Designing a minibinder against a Pseudonocardia L,D-TPase

The target is an L,D-TPase catalytic domain-containing protein from Pseudonocardia.

Target sequence: MAEIDSRTARRTRRRRALAVTAAGLFLGLGAAGTALAVPDTTTVPGTPCSEAAQACVDLASDQAWIIENGAVTYGPVDISHGGQGTETPTGDFAVYDKDADHYSAEFDGAPMPWSVFFAPGGIAFHEGDRNSTSAGCVKLRSHDATVFFGKLDQNARVEVR

Starting binder: QRSEKYKGMTFSEVFIAFIEENPDIPDKDFDAFAAAFDAFMKKNLSEEEYEKFRKKFYRYLKK

Predicted complex (target, then binder):
């Protein structure tokens, strides 16, 4: 008797997992309006970022994307970012400057090729060695840095999560 | 008008097309990249588009 309940529970859990997706549709026929009434986080599938982003950074997974018109058009690409004590800031930002052949005053003239500046303190996407952390910048492979530089213009929205 | 392929493209689209079509150009050797990109634009764009996009690219050099 318990064996049948166990099998039923597994089918019910699978049906509840699908029905949480679809019972989000059953109970959510009434709650579909409720789900629409509580949306404050709509993300582009496969990213932690909103449809408003043009660049998306996920610090936990060390990945970034280009998003155009609410869809991923480039990425995921591998990144590195700020280390302990020099963390890359999270939040919503906008590109305020670009410099293809940049040398950082904040870091003793260190080269920052293909810089796309988005956060205070000279924080940018740029080409760099992704096997080590940075002082806050988002480091990309050379090819990916050129793509980000080419696709992100002044005022492009950057979301760091 | 050296190529119809790039007609009507924005600067961003031309820049991206260049890097996709020329994977062996060193992205880290900035002077080599810039020279190759300039030659690419001159070869493939109208004179008017070349001048416009060259100006836009040059604004990103050294600040």
């Amino acid at each position: 008797m318990a064996e049948i309940d166990s099998r039923t529970a597994r089918r019910t859990r699978r049906r509840r997992a699908l029905a949480v997706t679809a019972a989000g549709l059953f109970l959510g026929l009434g709650a579909a309006g409720t789900a629409l009434a509580v949306p404050d986080t709509t993300t582009v599938p496969g990213t932690p970022c909103s449809e408003a982003a043009q660049a998306c950074v996920d610090l936990a997974s060390d990945q970034a994307w280009i998003i155009e018109n609410g869809a991923v058009t480039y990425g995921p690409v591998d990144i590195s970012h700020g280390g302990q004590g020099t963390e890359t800031p999270t939040g919503d930002f906008a590109v305020y400057d670009k410099d293809a052949d940049h040398y950082s005053a904040e870091f003793d003239g260190a080269p920052m090729p293909w810089s796309v500046f988005f956060a205070p303190g000279g924080i940018a996407f740029h080409e760099g060695d992704r096997n080590s952390t940075s002082a806050g910048c988002v480091k990309l492979r050379s090819h990916d840095a050129t793509v980000f530089f080419g696709k992100l213009d002044q005022n492009a929205r950057v979301e760091v999560r | 008008q050296r190529s119809e392929k790039y007609k009507g493209m924005t600067f961003s689209e031309v820049f991206i097309a260049f890097i996709e079509e020329n994977p062996d150009i060193p992205d880290k050797d900035f002077d080599a990249f810039a020279a190759a990109f300039d030659a690419f634009m001159k070869k493939n764009l109208s004179e008017e588009e070349y001048e416009k996009f060259r100006k836009k690219f040059y604004r990103y050099l050294k600040k």

All structures here are computed rather than measured, so read every effect on binding as a prediction.

The first variant makes two swaps in the starting binder, F33→H and K63→R, and its predicted engagement with the target fades. Binder F33, on helix 2, rests against target W114, while K63 has no lasting partner. The variant cannot be placed confidently on the target. A more polar ring may suit tryptophan less well, but this pair alone cannot assign blame. The starting design remains the parent, the best design so far.

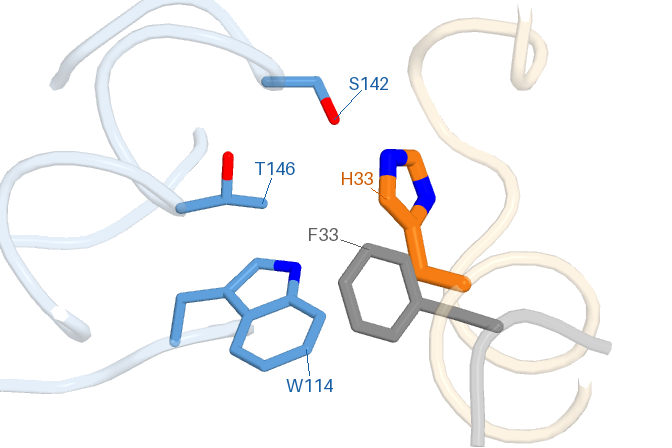
Binder F33→H near target W114, S142 and T146, with the old side chain gray, the new one orange and target residues blue. Each close-up shows one of several predicted models, with close polar atoms joined by dashes; the discussion ignores those that don't recur across predictions.

Calculations indicate that F30→V with L61→I favors complex formation. On binder helix 2, valine keeps phenylalanine's contacts with target A100, D101 and W114, so a ring seems unnecessary there. Position 61 still only grazes target D99 and A100, and binder D27 gains a hydrogen bond to target S142. Neither swap can be credited separately, and both enter the parent.

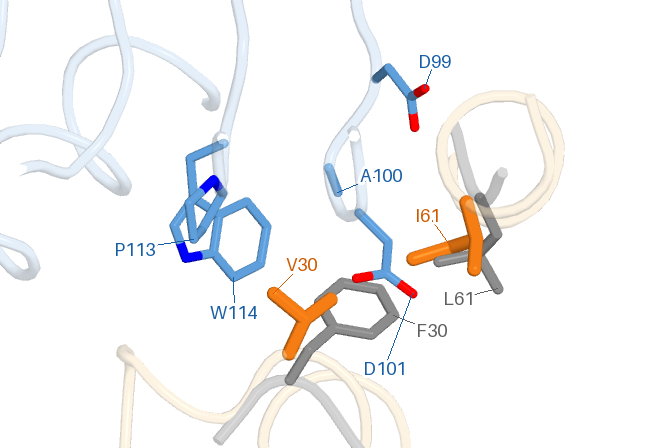
Binder F30→V and L61→I with target D99, A100, D101, P113 and W114.

The predicted outcome of F15→Y is a loss of engagement. Binder F15, on helix 1, lies against target W114, F149 and G150. Tyrosine adds packing and a hydrogen bond at target T146, whose backbone it reaches, but leaves W114. The new bond may not repay the cost of fitting a hydroxyl into a largely nonpolar patch. The parent keeps F15.

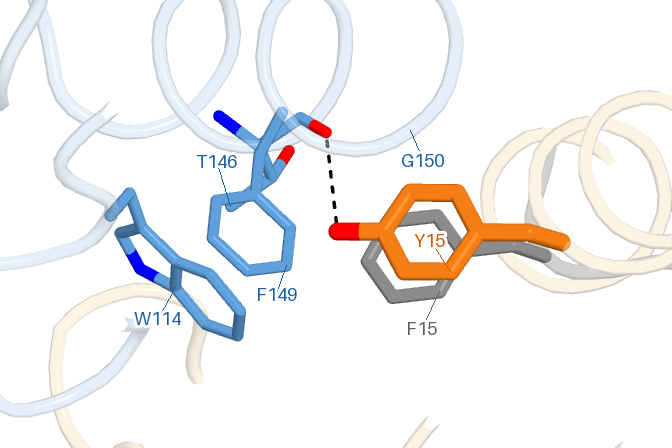
Binder F15→Y among target W114, T146, F149 and G150.

For K63→R alone, the predicted binding verdict is an improvement, and R63 is carried forward. Neither side chain holds a steady contact from the binder's C-terminus, so the contacts do not explain the gain. The result does suggest that F33→H was the harmful half of the first variant, although the parent has since changed.

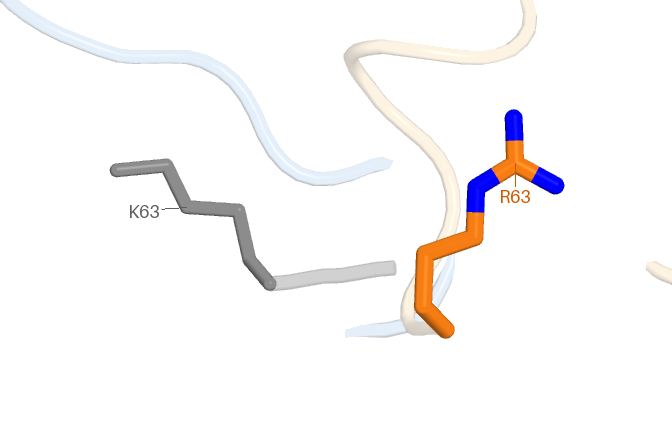
Binder K63→R, with the old binder overlaid on the new pose and no target residue close enough to draw.

With F15→T and F57→L, modelled engagement fades sharply. In the parent, binder F15 meets target F149 and G150, and F57 on helix 3 brushes target W114 and F149. No reliable bound arrangement emerges for the variant. Removing both rings plausibly leaves too little surface to cover the target's aromatic residues, and both swaps are dropped.

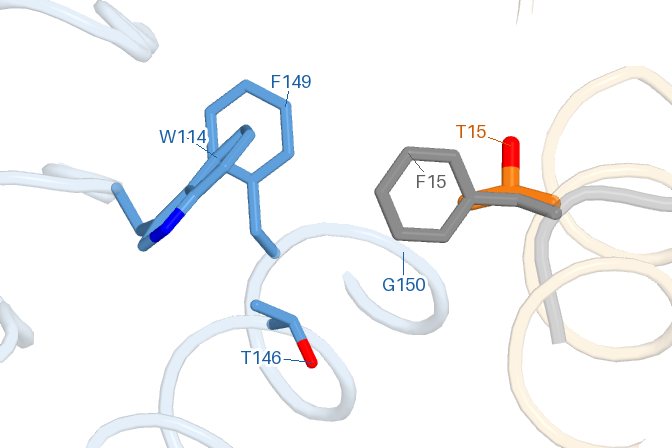
Binder F15→T with target W114, T146, F149 and G150.

Calculations indicate that I19→Y with D27→Y strongly disfavors complex formation. Binder I19, on helix 1, touches target T146, while loop residue D27 hydrogen-bonds to target W114, S142 and the H143 backbone. Two bulky rings may crowd this region, but the modelled complex is too uncertain to show it. The parent stands.

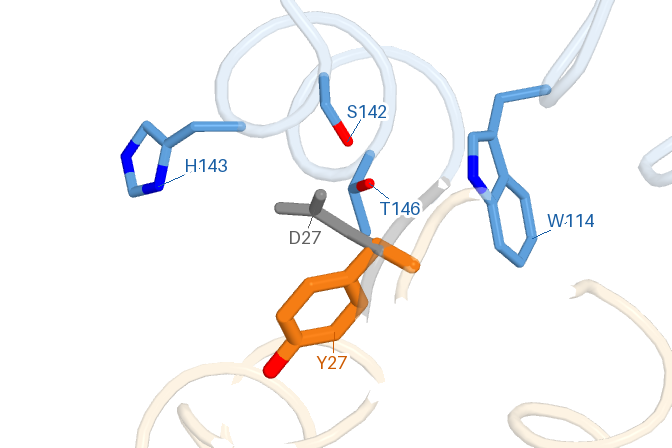
Binder D27→Y near target W114, S142, H143 and T146.

The computed outcome of I16→V is weaker engagement. Isoleucine on binder helix 1 spans target V147 and K151, whereas valine, one carbon smaller, reaches only K151. The lost hydrophobic contact is the likely cost, and I16 stays.

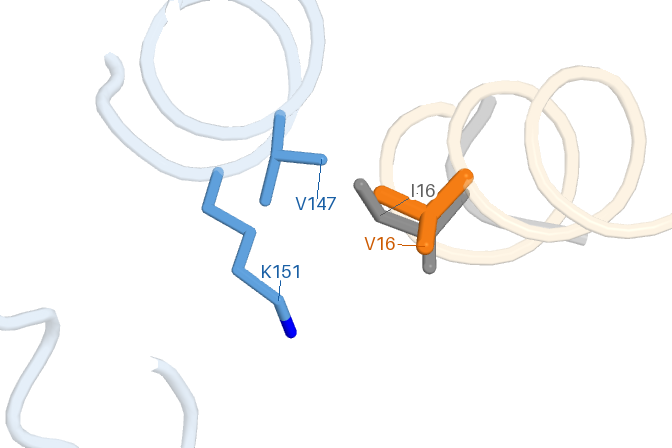
Binder I16→V beside target V147 and K151.

For R59→S, the verdict is better predicted binding, and S59 joins the parent. This helix 3 position has no stable target partner before or after. Elsewhere, binder F15 and F57 both settle against target W114, so the benefit may be indirect, arising from a small shift in how the helices sit.

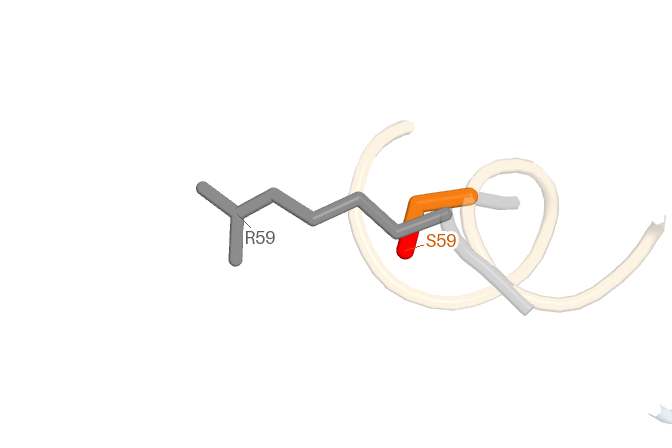
Binder R59→S, with no target residue near enough to show.

When I16→V is made in this new parent, predicted engagement fades again. Binder I16 now touches target V147, G150 and K151, and valine retains the latter two but misses V147. Seeing the same loss in two backgrounds strengthens the inference that isoleucine's reach matters. The swap is discarded.

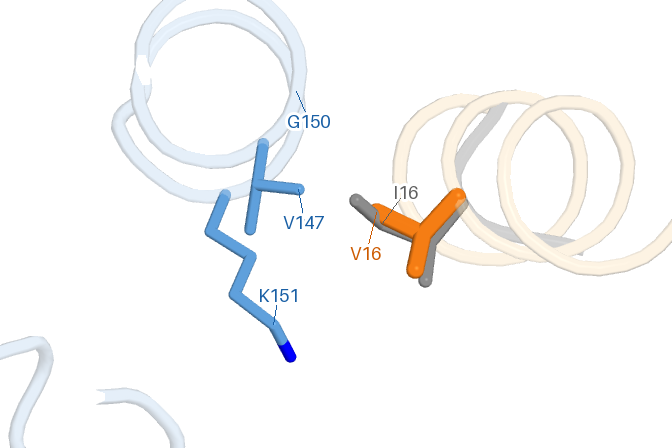
Binder I16→V beside target V147, G150 and K151.

Calculations indicate that S12→K with D27→E disfavors the complex. Binder S12, on helix 1, hydrogen-bonds to the target G150 backbone. Lysine instead bonds to the K151 backbone and forms a salt bridge with target D153. Glutamate at binder position 27 keeps aspartate's contacts and engages target H143 further. The added contacts do not explain the loss, though longer, flexible side chains cost more to hold in place. Neither swap is kept.

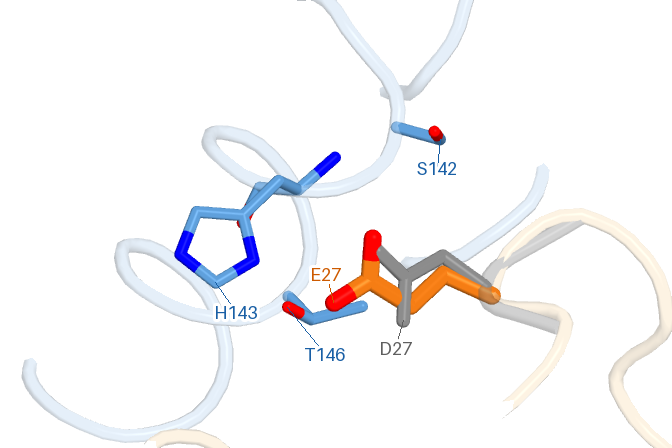
Binder D27→E with target S142, H143 and T146.

The predicted outcome of F15→Q with D27→L is a large loss, with no trustworthy placement on the target. Glutamine puts a polar amide where binder F15 met target W114, F149 and G150. Leucine lacks the carboxylate with which binder D27 bonded to the target H143 backbone. Either mismatch could be responsible, and the parent is unchanged.

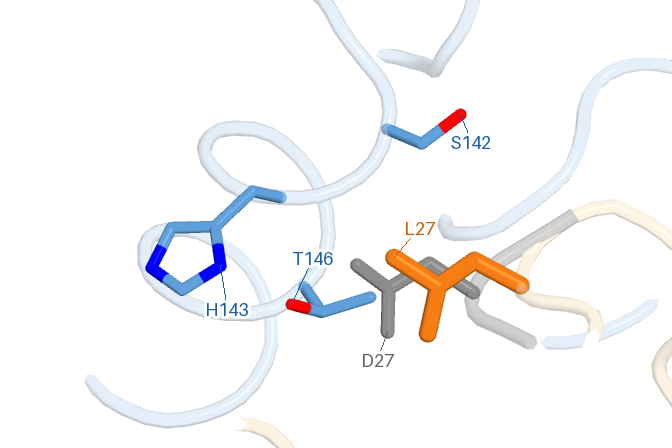
Binder D27→L with target S142, H143 and T146.

For F33→N, the verdict is far worse predicted binding. Binder F33 covers target W114 and T146, but asparagine reaches only W114. The binder's loop also loosens, as D27 loses its bond to the target H143 backbone and K28 leaves target S142. This single swap suggests that a large hydrophobic residue here supports the neighboring interface too. F33 stays.

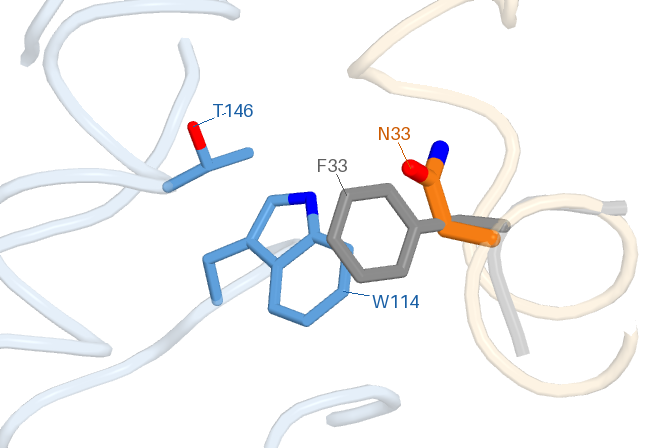
Binder F33→N against target W114 and T146.

With I16→E and F33→I, engagement is expected to fall steeply, and no dependable complex is found. Glutamate brings charge to where binder I16 lay against target V147, G150 and K151, and isoleucine removes the ring that met target W114 and T146. Both positions have already looked sensitive, so either swap may contribute. Neither is carried forward.

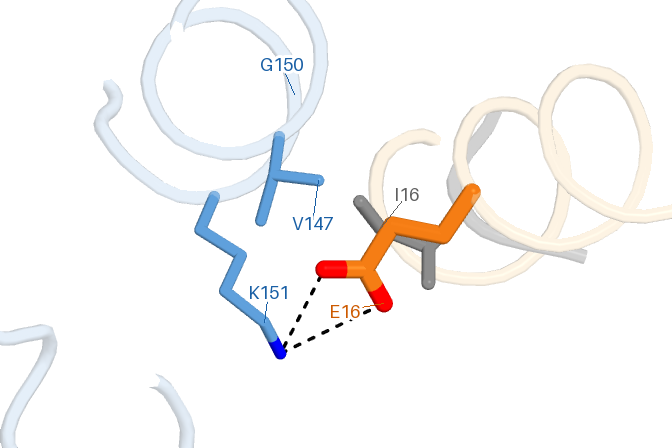
Binder I16→E near target V147, G150 and K151.

Calculations indicate that D24→E with K28→L, both in a binder loop, favors complex formation. Position 24 has no steady contact either way, and leucine gives up K28's salt bridge to target E127 and its contact with S142. Binder D27 loses its hydrogen bonds to target W114 and H143, while binder P26 comes to rest on target H143 and T146. Proline packing may serve better than those polar contacts, which compete with water. The pair enters the parent, with the credit undivided.

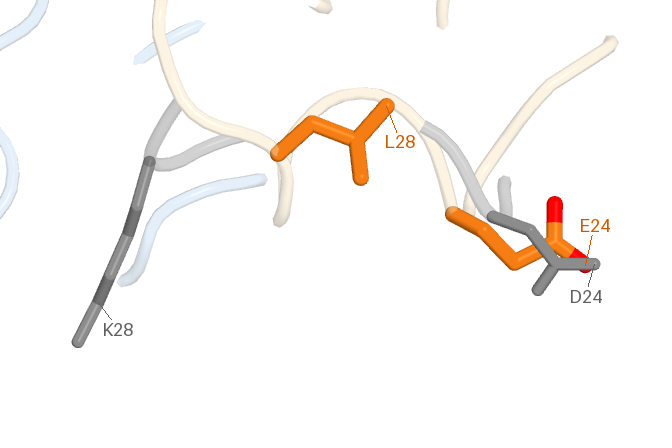
Binder K28→L and D24→E, with the old binder overlaid on the new pose and no target residue close enough to draw.

The computed outcome of I19→S with I61→Y is a large loss of engagement. Serine replaces binder I19's packing against target T146 with a hydrogen bond, and tyrosine leans on target D101, which I61 only grazed. Binder D27 regains contacts with target S142 and H143, but P26 leaves H143 and T146, and binder K62 loses its bond to the target K98 backbone. These losses may outweigh the gains, and the parent stands.

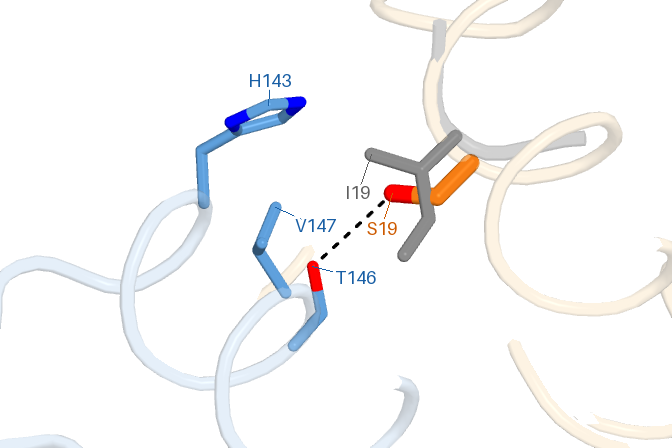
Binder I19→S near target H143, T146 and V147.

For I19→V with A34→T, the verdict is roughly steady predicted binding. Valine only skims target H143, T146 and V147, where isoleucine sat against T146, and binder position 34 on helix 2 has no lasting partner either way. Binder K56 and Y60 lose their polar links to target D153, so the contacts do not readily explain the tie. The parent is retained.

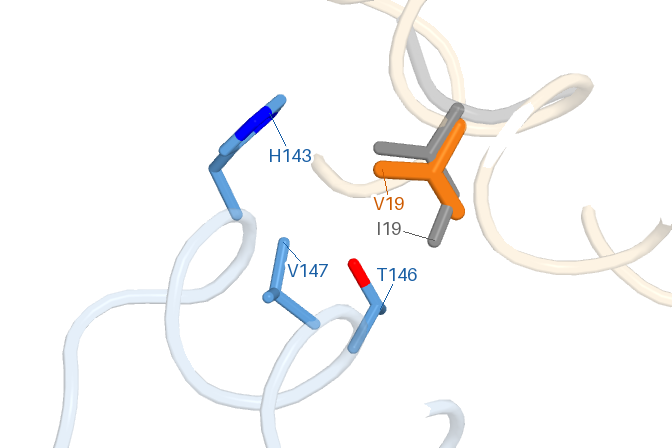
Binder I19→V near target H143, T146 and V147.

With I19→T and Y60→I, predicted engagement drops sharply, and the binder's placement becomes uncertain. Binder Y60, on helix 3, lies against target K98 and F149, shares a backbone hydrogen bond with A100 and bonds to D153. Isoleucine offers neither its ring nor its hydroxyl, while threonine makes the position facing target T146 more polar. The effects cannot be separated, and both swaps are dropped.

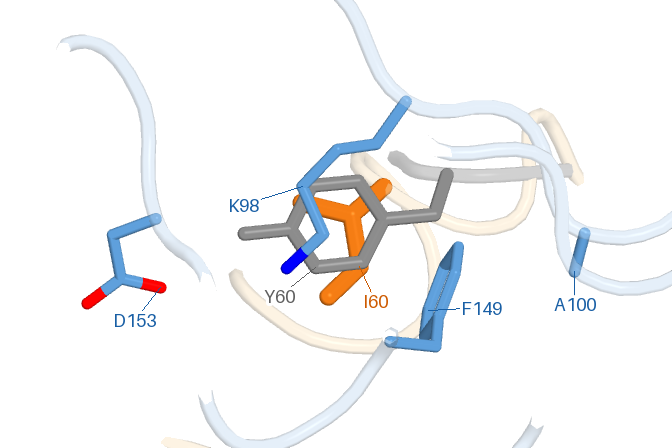
Binder Y60→I with target K98, A100, F149 and D153.

The best design overall carries D24→E, K28→L, F30→V, R59→S, L61→I and K63→R, and its predicted binding is far better than that of the start.

Final binder: QRSEKYKGMTFSEVFIAFIEENPEIPDLDVDAFAAAFDAFMKKNLSEEEYEKFRKKFYSYIKR

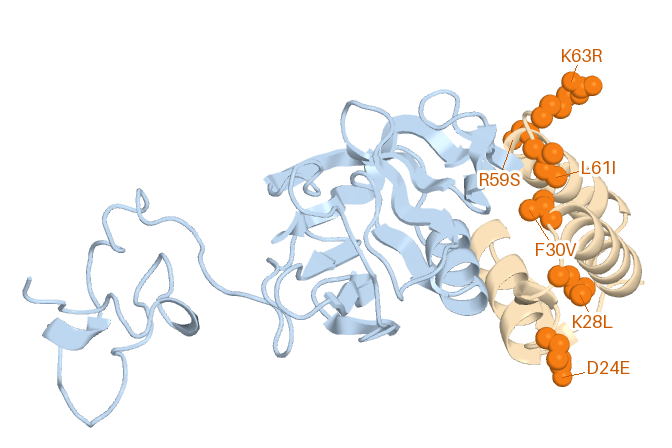
The whole final complex, with the target pale blue, the binder pale orange and side chains that differ from the start as orange spheres.

The predictions favor a hydrophobic binder face over target W114 and the helical stretch from T146 to K151. On the binder, that means phenylalanine at 15 and 33, isoleucine at 16 to reach target V147, and a modest nonpolar residue at 19. Binder V30 and F57 complete the cover of W114, and P26 rests on target S142, H143 and T146.

Around this core, the favored design links binder S12 to the target G150 backbone, binder K56 and Y60 to target D153, and binder K62 to target D97 and K98, though none of these positions is tested alone. The predictions argue against making the core residues more polar, shortening I16, or placing bulky rings at both 19 and 27. They also caution against trading nonpolar packing for an extra hydrogen bond, and they leave room for gains at positions such as 59 and 63 that hold no steady contact with the target.